The target is an Hpt domain-containing protein from Dyella, possibly a single domain of it: MRPVPAHRSSLIHSAEAREIFISGCEADLKVIRRAQRSRDKDSLFRRLHALRGALIVFGETETAVLCEHAEEDLRRHSVSTCAATLRHFEEAIRAVIEIYKRCHGCDGARRRDQQTGRDRL

The starting binder is a nanobody, numbered sequentially along its chain rather than by an antibody scheme: QVQLQESGGGLVQAGGSLRLSCAASGNIFYIFFMGWYRQAPGKERELVAGIFDNGRTIYADSVKGRFTISRDNAKNTVYLQMNSLKPEDTAVYYCAVLVTLPEDPYSFYQYWGQGTQVTVSS

Folding the sequences together gives this model.
């Protein structure tokens, strides 16, 4: 089995894809904030996990790493103990959302990377 | 391990149609996303179309209305119906999946097919 390297995000150039990313992330953040207030750990974890998958698909690898750290933190600690980690992730993803909202010609989105073997993201 | 079986590429005249298939098999816990990417000579690889676990689809603007992605969950297979093909669609098309594995269900793993050539003549 011979995997090929991870792909650069070209989706930022698609108006439809940007809208799907923005609306999806904003909806997820609302659920995350509600789950955080109610200390619903399971809902919070499930939403973060799905959001990390979407971030990977869109090539937002740095933000996906922060999401992964929040998921790891939640596996070990209470929701209230994870507040700083969650806030850090929320700040990062809001910054990405703003980039997508303002992008009409983000042609300079950078590549990436190329890895051999299976990529663990 | 995870294997991707791609088929359906080839040479076609402008205005024609092709249908690509990609079947994922192996020790998979969960498939989050299946998609098609393409790379033309001298260009970066780009997502053409994809479908998420919840059935939501995404398309590159350049193919919207001409290409349709669909998924057969029972077969873990994704299809790309490409209609009204243009010379600009000429590229190597790659199937890709984003999955989790039973031995590491907290991590996402991305797998790629070997690529299939699509050539659209004018």
């Amino acid at each position: 089995m011979r995997p090929v390297p991870a792909h650069r995000s070209s989706l930022i150039h698609s108006a439809e894809a940007r809208e799907i990313f923005i609306s999806g992330c904003e909806a997820d953040l609302k659920v995350i904030r509600r789950a955080q207030r109610s200390r619903d750990k399971d809902s919070l974890f499930r939403r973060l996990h799905a959001l990390r998958g979407a971030l990977i698909v869109f090539g937002e690898t740095e933000t996906a790493v922060l999401c992964e750290h929040a998921e790891e933190d939640l596996r070990r600690h209470s929701v209230s103990t994870c507040a700083a980690t969650l806030r850090h992730f929320e700040e990062a993803i809001r910054a990405v959302i703003e980039i997508y909202k303002r992008c009409h010609g983000c042609d300079g989105a950078r590549r990436r990377d190329q890895q051999t073997g299976r990529d663990r993201l | 391990q995870v294997q991707l079986q791609e088929s359906g590429g080839g040479l076609v005249q402008a205005g024609g149609s092709l249908r690509l298939s990609c079947a994922a098999s192996g020790n998979i816990f969960y498939i989050f996303f299946m998609g098609w990417y393409r790379q033309a000579p001298g260009k970066e690889r780009e997502l053409v179309a994809g479908i998420f676990d919840n059935g939501r689809t995404i398309y590159a603007d350049s193919v919207k209305g001409r290409f349709t992605i669909s998924r057969d969950n029972a077969k873990n297979t994704v299809y790309l119906q490409m209609n009204s093909l243009k010379p600009e669609d000429t590229a190597v098309y790659y199937c890709a999946v984003l999955v989790t594995l039973p031995e590491d269900p907290y991590s996402f793993y991305q797998y790629w097919g070997q690529g299939t050539q699509v050539t659209v003549s004018s």

The site is largely helical. The binder's CDR1 and CDR3 cover the target's H49 to V57, where the small A50, G53 and A54 leave room for large side chains. CDR2 and the nearby framework meet target L11, S14, E16 and I20. All structures and binding outcomes here are computed, and none has been measured.

## Trial 1: Y30S/R56N

Introduced into the starting binder, Y30S/R56N improves the predicted affinity. Position 30 in CDR1 makes no lasting contact as either tyrosine or serine. In CDR2, R56 lies against target I20, which the shorter asparagine only grazes. Removing a charge beside a hydrophobic residue may help, but no new contact explains the gain. Both edits enter the running best.

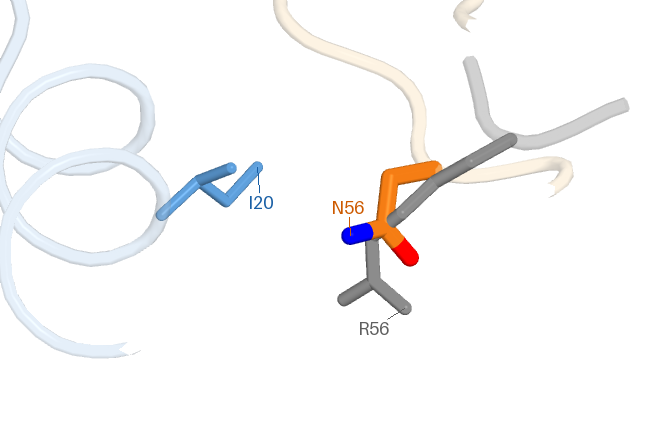
R56N beside target I20, with the old side chain gray, the new one orange and target residues blue. In every panel, a dashed line is a polar contact in that particular model; the text follows the consensus of the predictions, so the two can differ.

## Trial 2: F32L/F108W

For F32L/F108W, the prediction is greatly reduced binding. In the running best, F32 in CDR1 covers target A50, G53, A54 and V57, while F108 in CDR3 rests on target H49, R52, G53 and I56. The variant cannot be placed reliably, so its contacts are unknown. Neighboring rings change together, and we cannot yet tell which matters. Neither edit is kept.

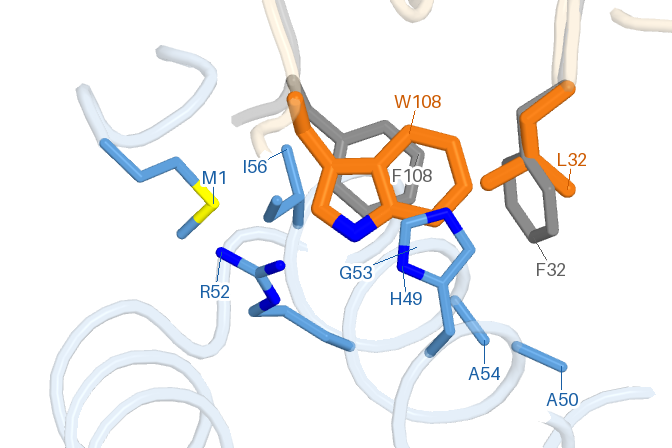
F32L and F108W with target H49, A50, R52, G53, A54 and I56.

## Trial 3: F32P/N56S/Y106R

The modelled outcome of F32P/N56S/Y106R is a strongly destabilized complex. Proline retains only target G53 from the patch under F32, and serine loses the light touch on target I20. In CDR3, R106 keeps the backbone hydrogen bond to target R52 and forms a salt bridge with target E72, but sits near the like-charged target R75.

The binder also shifts: its F52 reaches target F58, while its L47 leaves target L11 and its Y59 loses a backbone hydrogen bond to target S14. The new contacts apparently cannot repay the losses, and the edits are dropped.

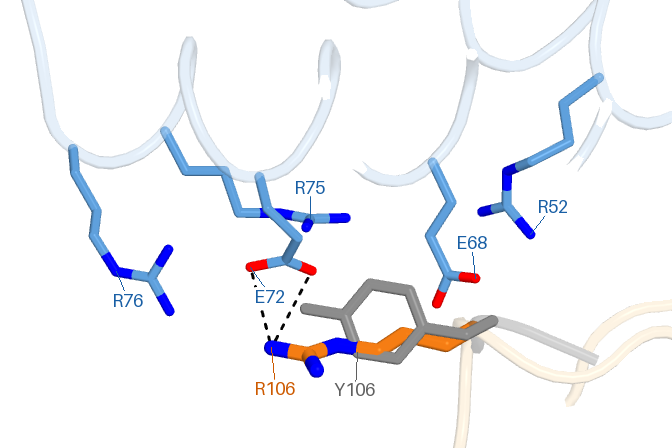
Y106R with target R52, E72 and R75, the old binder overlaid on the new pose.

## Trial 4: F33V/F52A

F33V/F52A is predicted to strongly disfavor complex formation. The binder's F33 in CDR1 and F52 in CDR2 both lean on target V57. No dependable pose emerges, but shrinking both rings plausibly uncovers this hydrophobic side chain. Both phenylalanines stay.

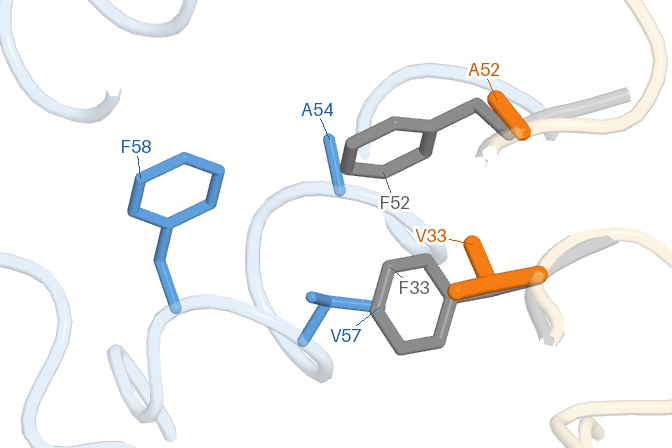
F33V and F52A near target A54, V57 and F58, with the variant overlaid on the earlier pose.

## Trial 5: Y59F/Y106R

With Y59F/Y106R, the predicted affinity is about the same. The binder's hydrogen bonds from position 59 to target S14 and from 106 to target R52 both survive, as backbone bonds often can when side chains change. R106 still lies along target R75 despite their shared charge. This tolerance suggests that F32P or N56S drove the loss in trial 3. The running best is unchanged.

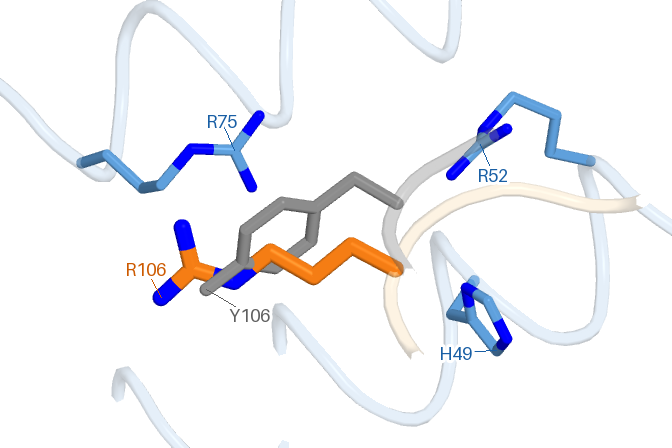
Y106R with target H49, R52 and R75.

## Trial 6: F32V/F108Q

The prediction for F32V/F108Q is much weaker binding. Valine merely brushes target H49 and G53. Glutamine hydrogen-bonds to target H49 and to the backbone of H49 and G53, but gives up the ring's packing against target G53 and I56. The pose moves, and binder Y59 loses its bond to target S14. Added hydrogen bonds seem a poor trade for broad nonpolar coverage here, and both edits are discarded.

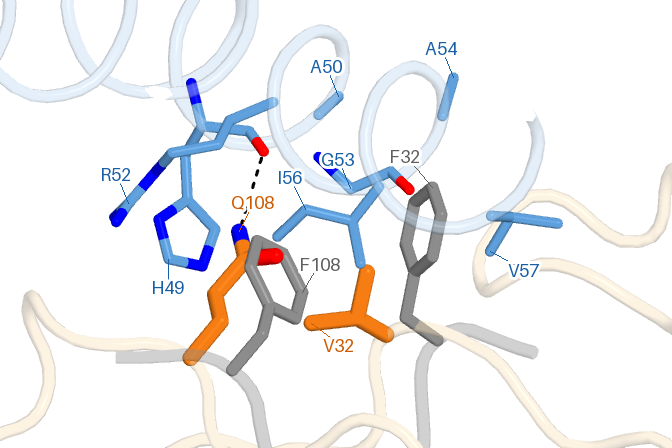
F32V and F108Q with target H49, A50, R52, G53, A54, I56 and V57.

## Trial 7: F33W/I58K/D104E

The computed outcome of F33W/I58K/D104E is a severely destabilized complex, with no trustworthy pose. In the running best, F33 meets target V57, I58 in CDR2 nestles among target L11, A17 and I20, and D104 in CDR3 has no regular partner. Putting lysine's charge into that nonpolar patch is a plausible cause, though tryptophan could also crowd its site. None is retained.

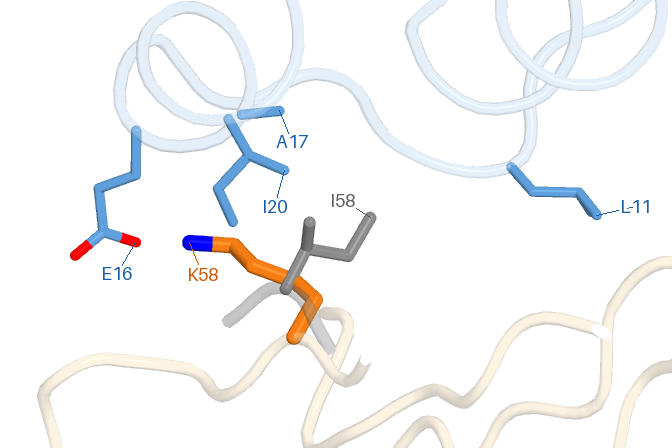
I58K with target L11, E16, A17 and I20.

## Trial 8: F52Y/Y106L

F52Y/Y106L is expected to strongly disfavor complex formation, and its placement is uncertain. The binder gains a hydroxyl on the ring that meets target V57 and loses the ring beside target R75. Since position 106 appears to accept arginine, the hydroxyl is a reasonable suspect, but branched leucine may also fit poorly. The running best stands.

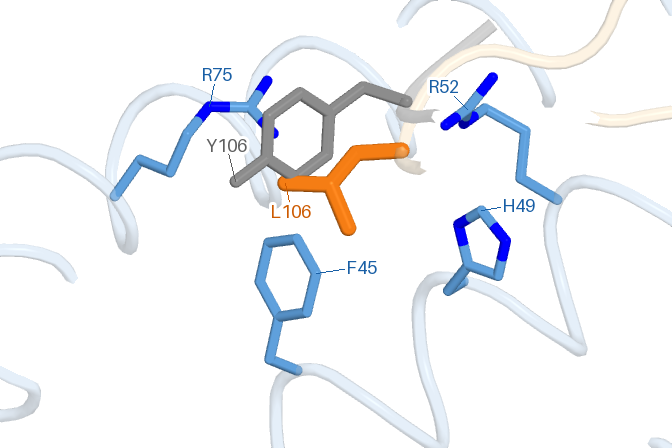
Y106L with target F45, H49, R52 and R75.

## Trial 9: S107G/F108W/Q110R

Introduced into CDR3, S107G/F108W/Q110R improves the predicted affinity. W108 keeps the packing against target H49, R52, G53 and I56 and adds a hydrogen bond to the backbone of H49. Tryptophan suits this role because it combines a broad ring with an NH donor. Binder Y106 also gains a backbone hydrogen bond to target H49.

G107 lightly touches target H49 and R52, where serine grazed only R52, and may let the loop settle. Position 110 trades packing against target A6 for a glancing contact with target I56. The credit cannot be divided, and all three edits carry forward. Their success casts suspicion on F32L in trial 2.

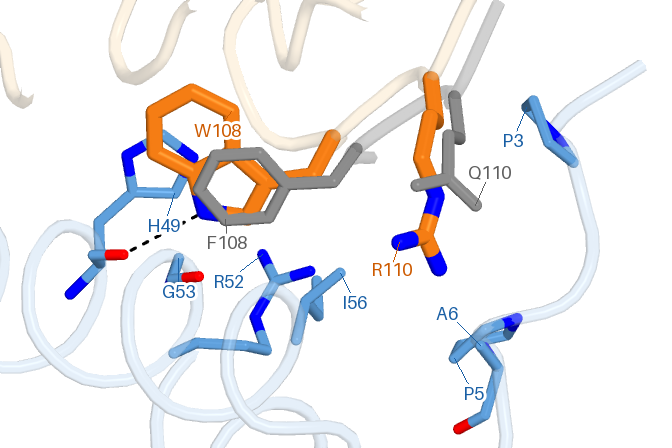
F108W and Q110R with target A6, H49, R52, G53 and I56.

## Trial 10: F32L/N56D/L98I

For F32L/N56D/L98I, the prediction is sharply reduced binding, without a credible pose. In the running best, F32 covers target A50, G53 and A54, and L98 in CDR3 lies against target G53 and I56. The edits reshape both contacts and add a charge near target I20. Any of these could hurt, and all are set aside.

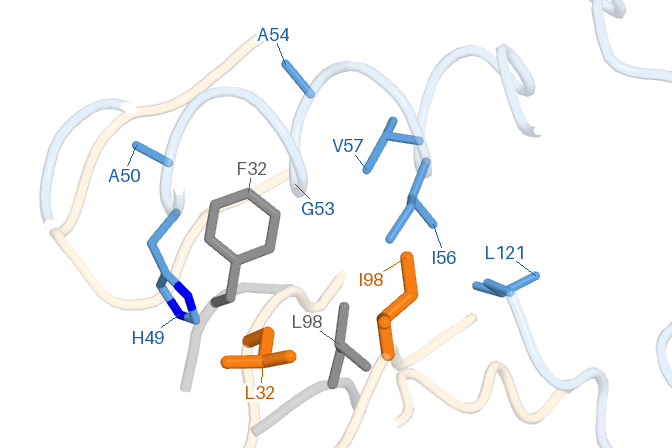
F32L and L98I with target A50, G53, A54 and I56.

## Trial 11: W108L/Y109W

The modelled outcome of W108L/Y109W is a much less stable complex. Leucine still reaches target H49, R52 and I56, but loses G53 and cannot donate the side-chain hydrogen bond to H49. Binder Y106 loses its bond to that histidine too. Position 109 holds no contact before or after, so the missing tryptophan at 108 is the likelier cause. Neither edit stays.

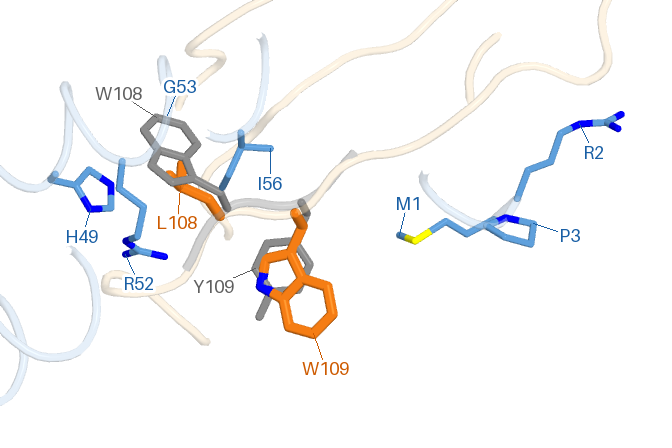
W108L and Y109W with target H49, R52, G53 and I56.

## Trial 12: F52L/N56R

F52L/N56R is predicted to disfavor complex formation. Leucine no longer holds target V57, and binder I58 loses target A17. Restoring arginine at 56 recovers packing against target I20, evidently without enough benefit. As in trial 4, a smaller residue at binder position 52 accompanies a loss, suggesting that the ring's reach matters. The pair is dropped.

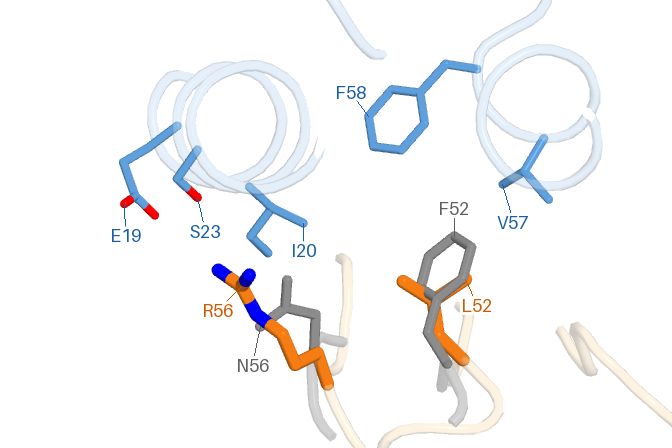
F52L and N56R with target I20, V57 and F58.

## Trial 13: F32L/R110Q

With F32L/R110Q, the predicted affinity is lower. L32 keeps target G53 but loses A50 and A54, supporting the idea that a flat ring covers this shallow surface better. Q110 exchanges a faint contact with target I56 for a backbone-to-backbone hydrogen bond with target D119, near the chain's end. That reversion may also contribute, and neither edit is adopted.

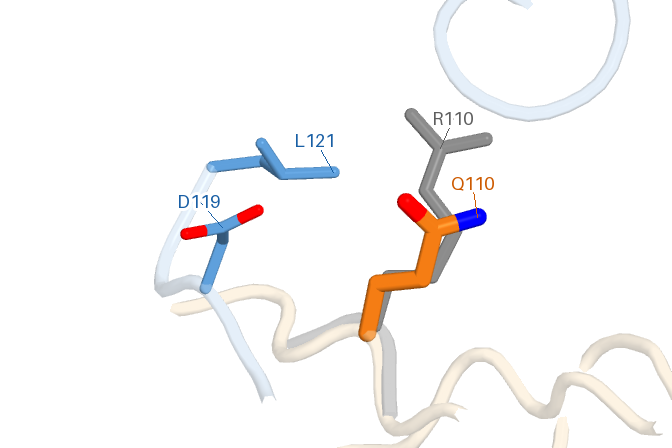
R110Q with target D119 and L121, the old binder overlaid on the new pose.

## Trial 14: I58V/L98I/W108H

The prediction for I58V/L98I/W108H is far weaker binding. H108 preserves tryptophan's contacts and adds a hydrogen bond to target R52. However, V58 only skims target L11, I20 and F58, I98 loses target G53 while keeping I56, and binder Y106 leaves target F45. Thinner packing in several places probably outweighs the added bond. The running best remains.

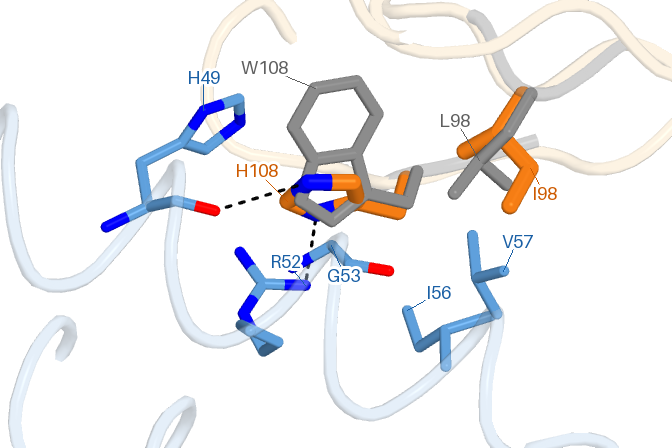
L98I and W108H with target H49, R52, G53 and I56.

## Trial 15: F32W/W108E

The computed outcome of F32W/W108E is a greatly destabilized complex whose geometry is unresolved. Glutamate replaces the ring over target G53 and I56 with a charge, and offers no side-chain donor for the backbone of target H49. Tryptophan may be too bulky over target A50 and A54, although this pairing cannot establish that. Both edits are discarded.

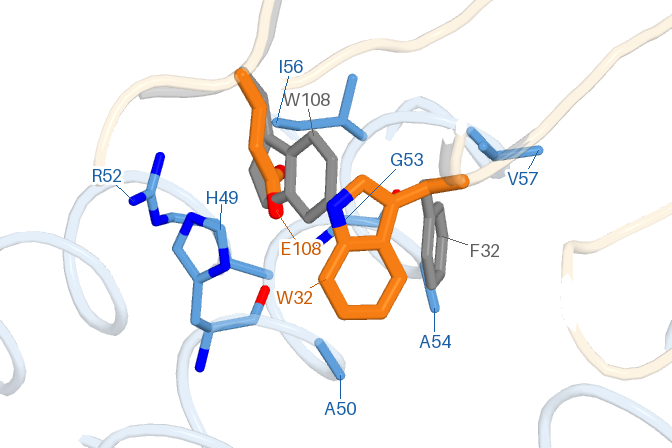
F32W and W108E with target H49, A50, R52, G53, A54 and I56, the variant overlaid on the earlier pose.

## Trial 16: I58R/G107Y

I58R/G107Y is expected to strongly disfavor complex formation, and no reliable pose results. As in trial 7, a positive charge replaces the isoleucine facing target L11, A17 and I20. Tyrosine also adds bulk where glycine skirts target H49 and R52, and restricts the backbone. Either could explain the loss, and neither is kept.

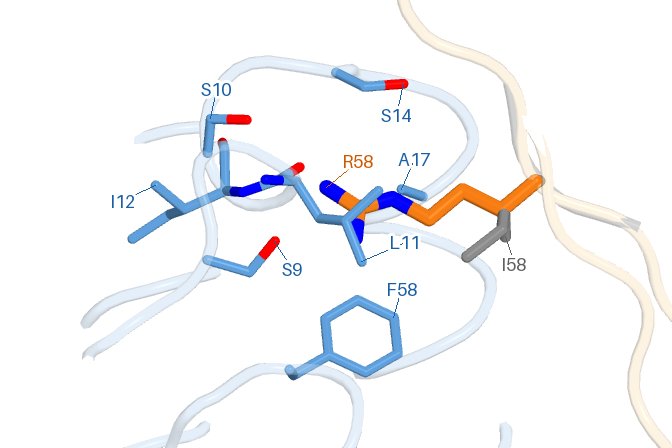
I58R near target L11, A17 and F58, with the variant overlaid on the earlier pose.

## Trial 17: T100N/Y109L

Introduced into CDR3, T100N/Y109L greatly lowers the predicted affinity. Position 100 grazes target H49 both before and after, and position 109 remains without a persistent partner. The contacts do not explain this result. These residues may support the loop's shape, which would also leave Y109W under suspicion in trial 11. Both original residues stay.

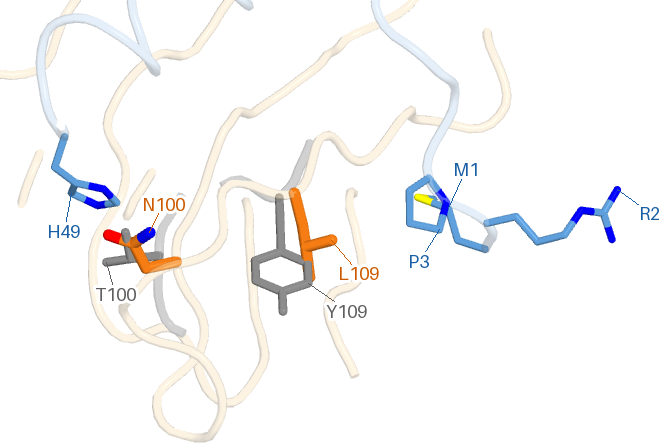
T100N and Y109L with target M1, R2, P3 and H49.

## Trial 18: N56I/I58L

For N56I/I58L, the prediction is enhanced binding. The binder's new I56 settles against target I20, which asparagine only grazed, without bringing back arginine's charge. L58 keeps target A17 and I20 and trades L11 for target F58. Together they appear to give CDR2 a better-fitting hydrophobic face, and both edits are kept.

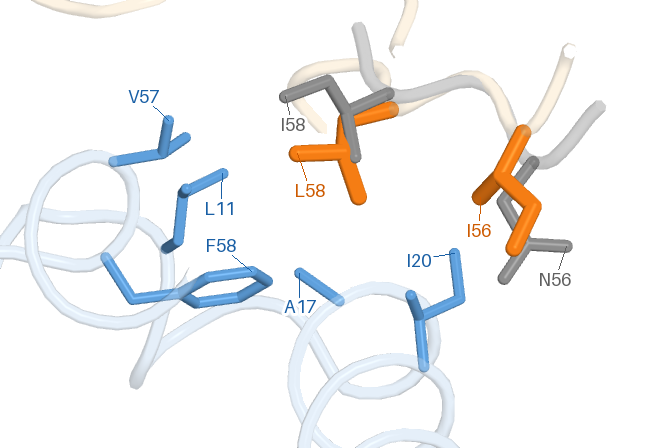
N56I and I58L with target L11, A17, I20, V57 and F58.

## The final design and what the target wants

The design from trial 18 is the overall best, with a confidently modelled interface and much better predicted binding than the start. It carries Y30S/R56I/I58L/S107G/F108W/Q110R: QVQLQESGGGLVQAGGSLRLSCAASGNIFSIFFMGWYRQAPGKERELVAGIFDNGITLYADSVKGRFTISRDNAKNTVYLQMNSLKPEDTAVYYCAVLVTLPEDPYGWYRYWGQGTQVTVSS

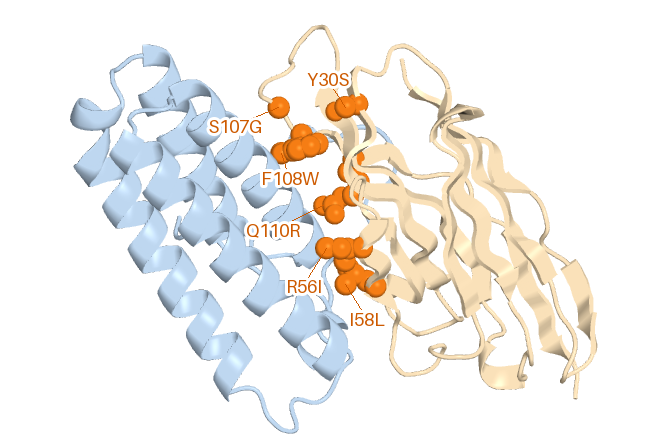
The final complex, with the target pale blue, the binder pale orange and side chains that differ from the start as orange spheres.

Every trial combines edits, so preferences at single positions remain inferences. The predictions favor broad rings over the target's small helical residues: binder F32 across A50, G53 and A54, and binder W108 across H49, R52, G53 and I56, with its hydrogen bond to the H49 backbone. Binder L98 adds nonpolar cover beside them, while binder F33 and F52 hold target V57.

At the target's A17, I20 and F58 patch, they favor aliphatic residues, with isoleucine at binder position 56 and leucine at 58. Polar contacts accompany this packing: binder D61 hydrogen-bonds to target S14, binder K64 forms a salt bridge with target E16, and binder Y106 makes backbone hydrogen bonds to target H49 and R52. D61 and K64 are never varied, and position 106 seems to tolerate arginine.

The predictions argue against shrinking the rings at binder positions 32, 52 and 108, placing a charge at 58, or giving up packing for an extra polar bond. They also call for care with CDR3 residues such as T100 and Y109, which may matter despite making little contact with the target.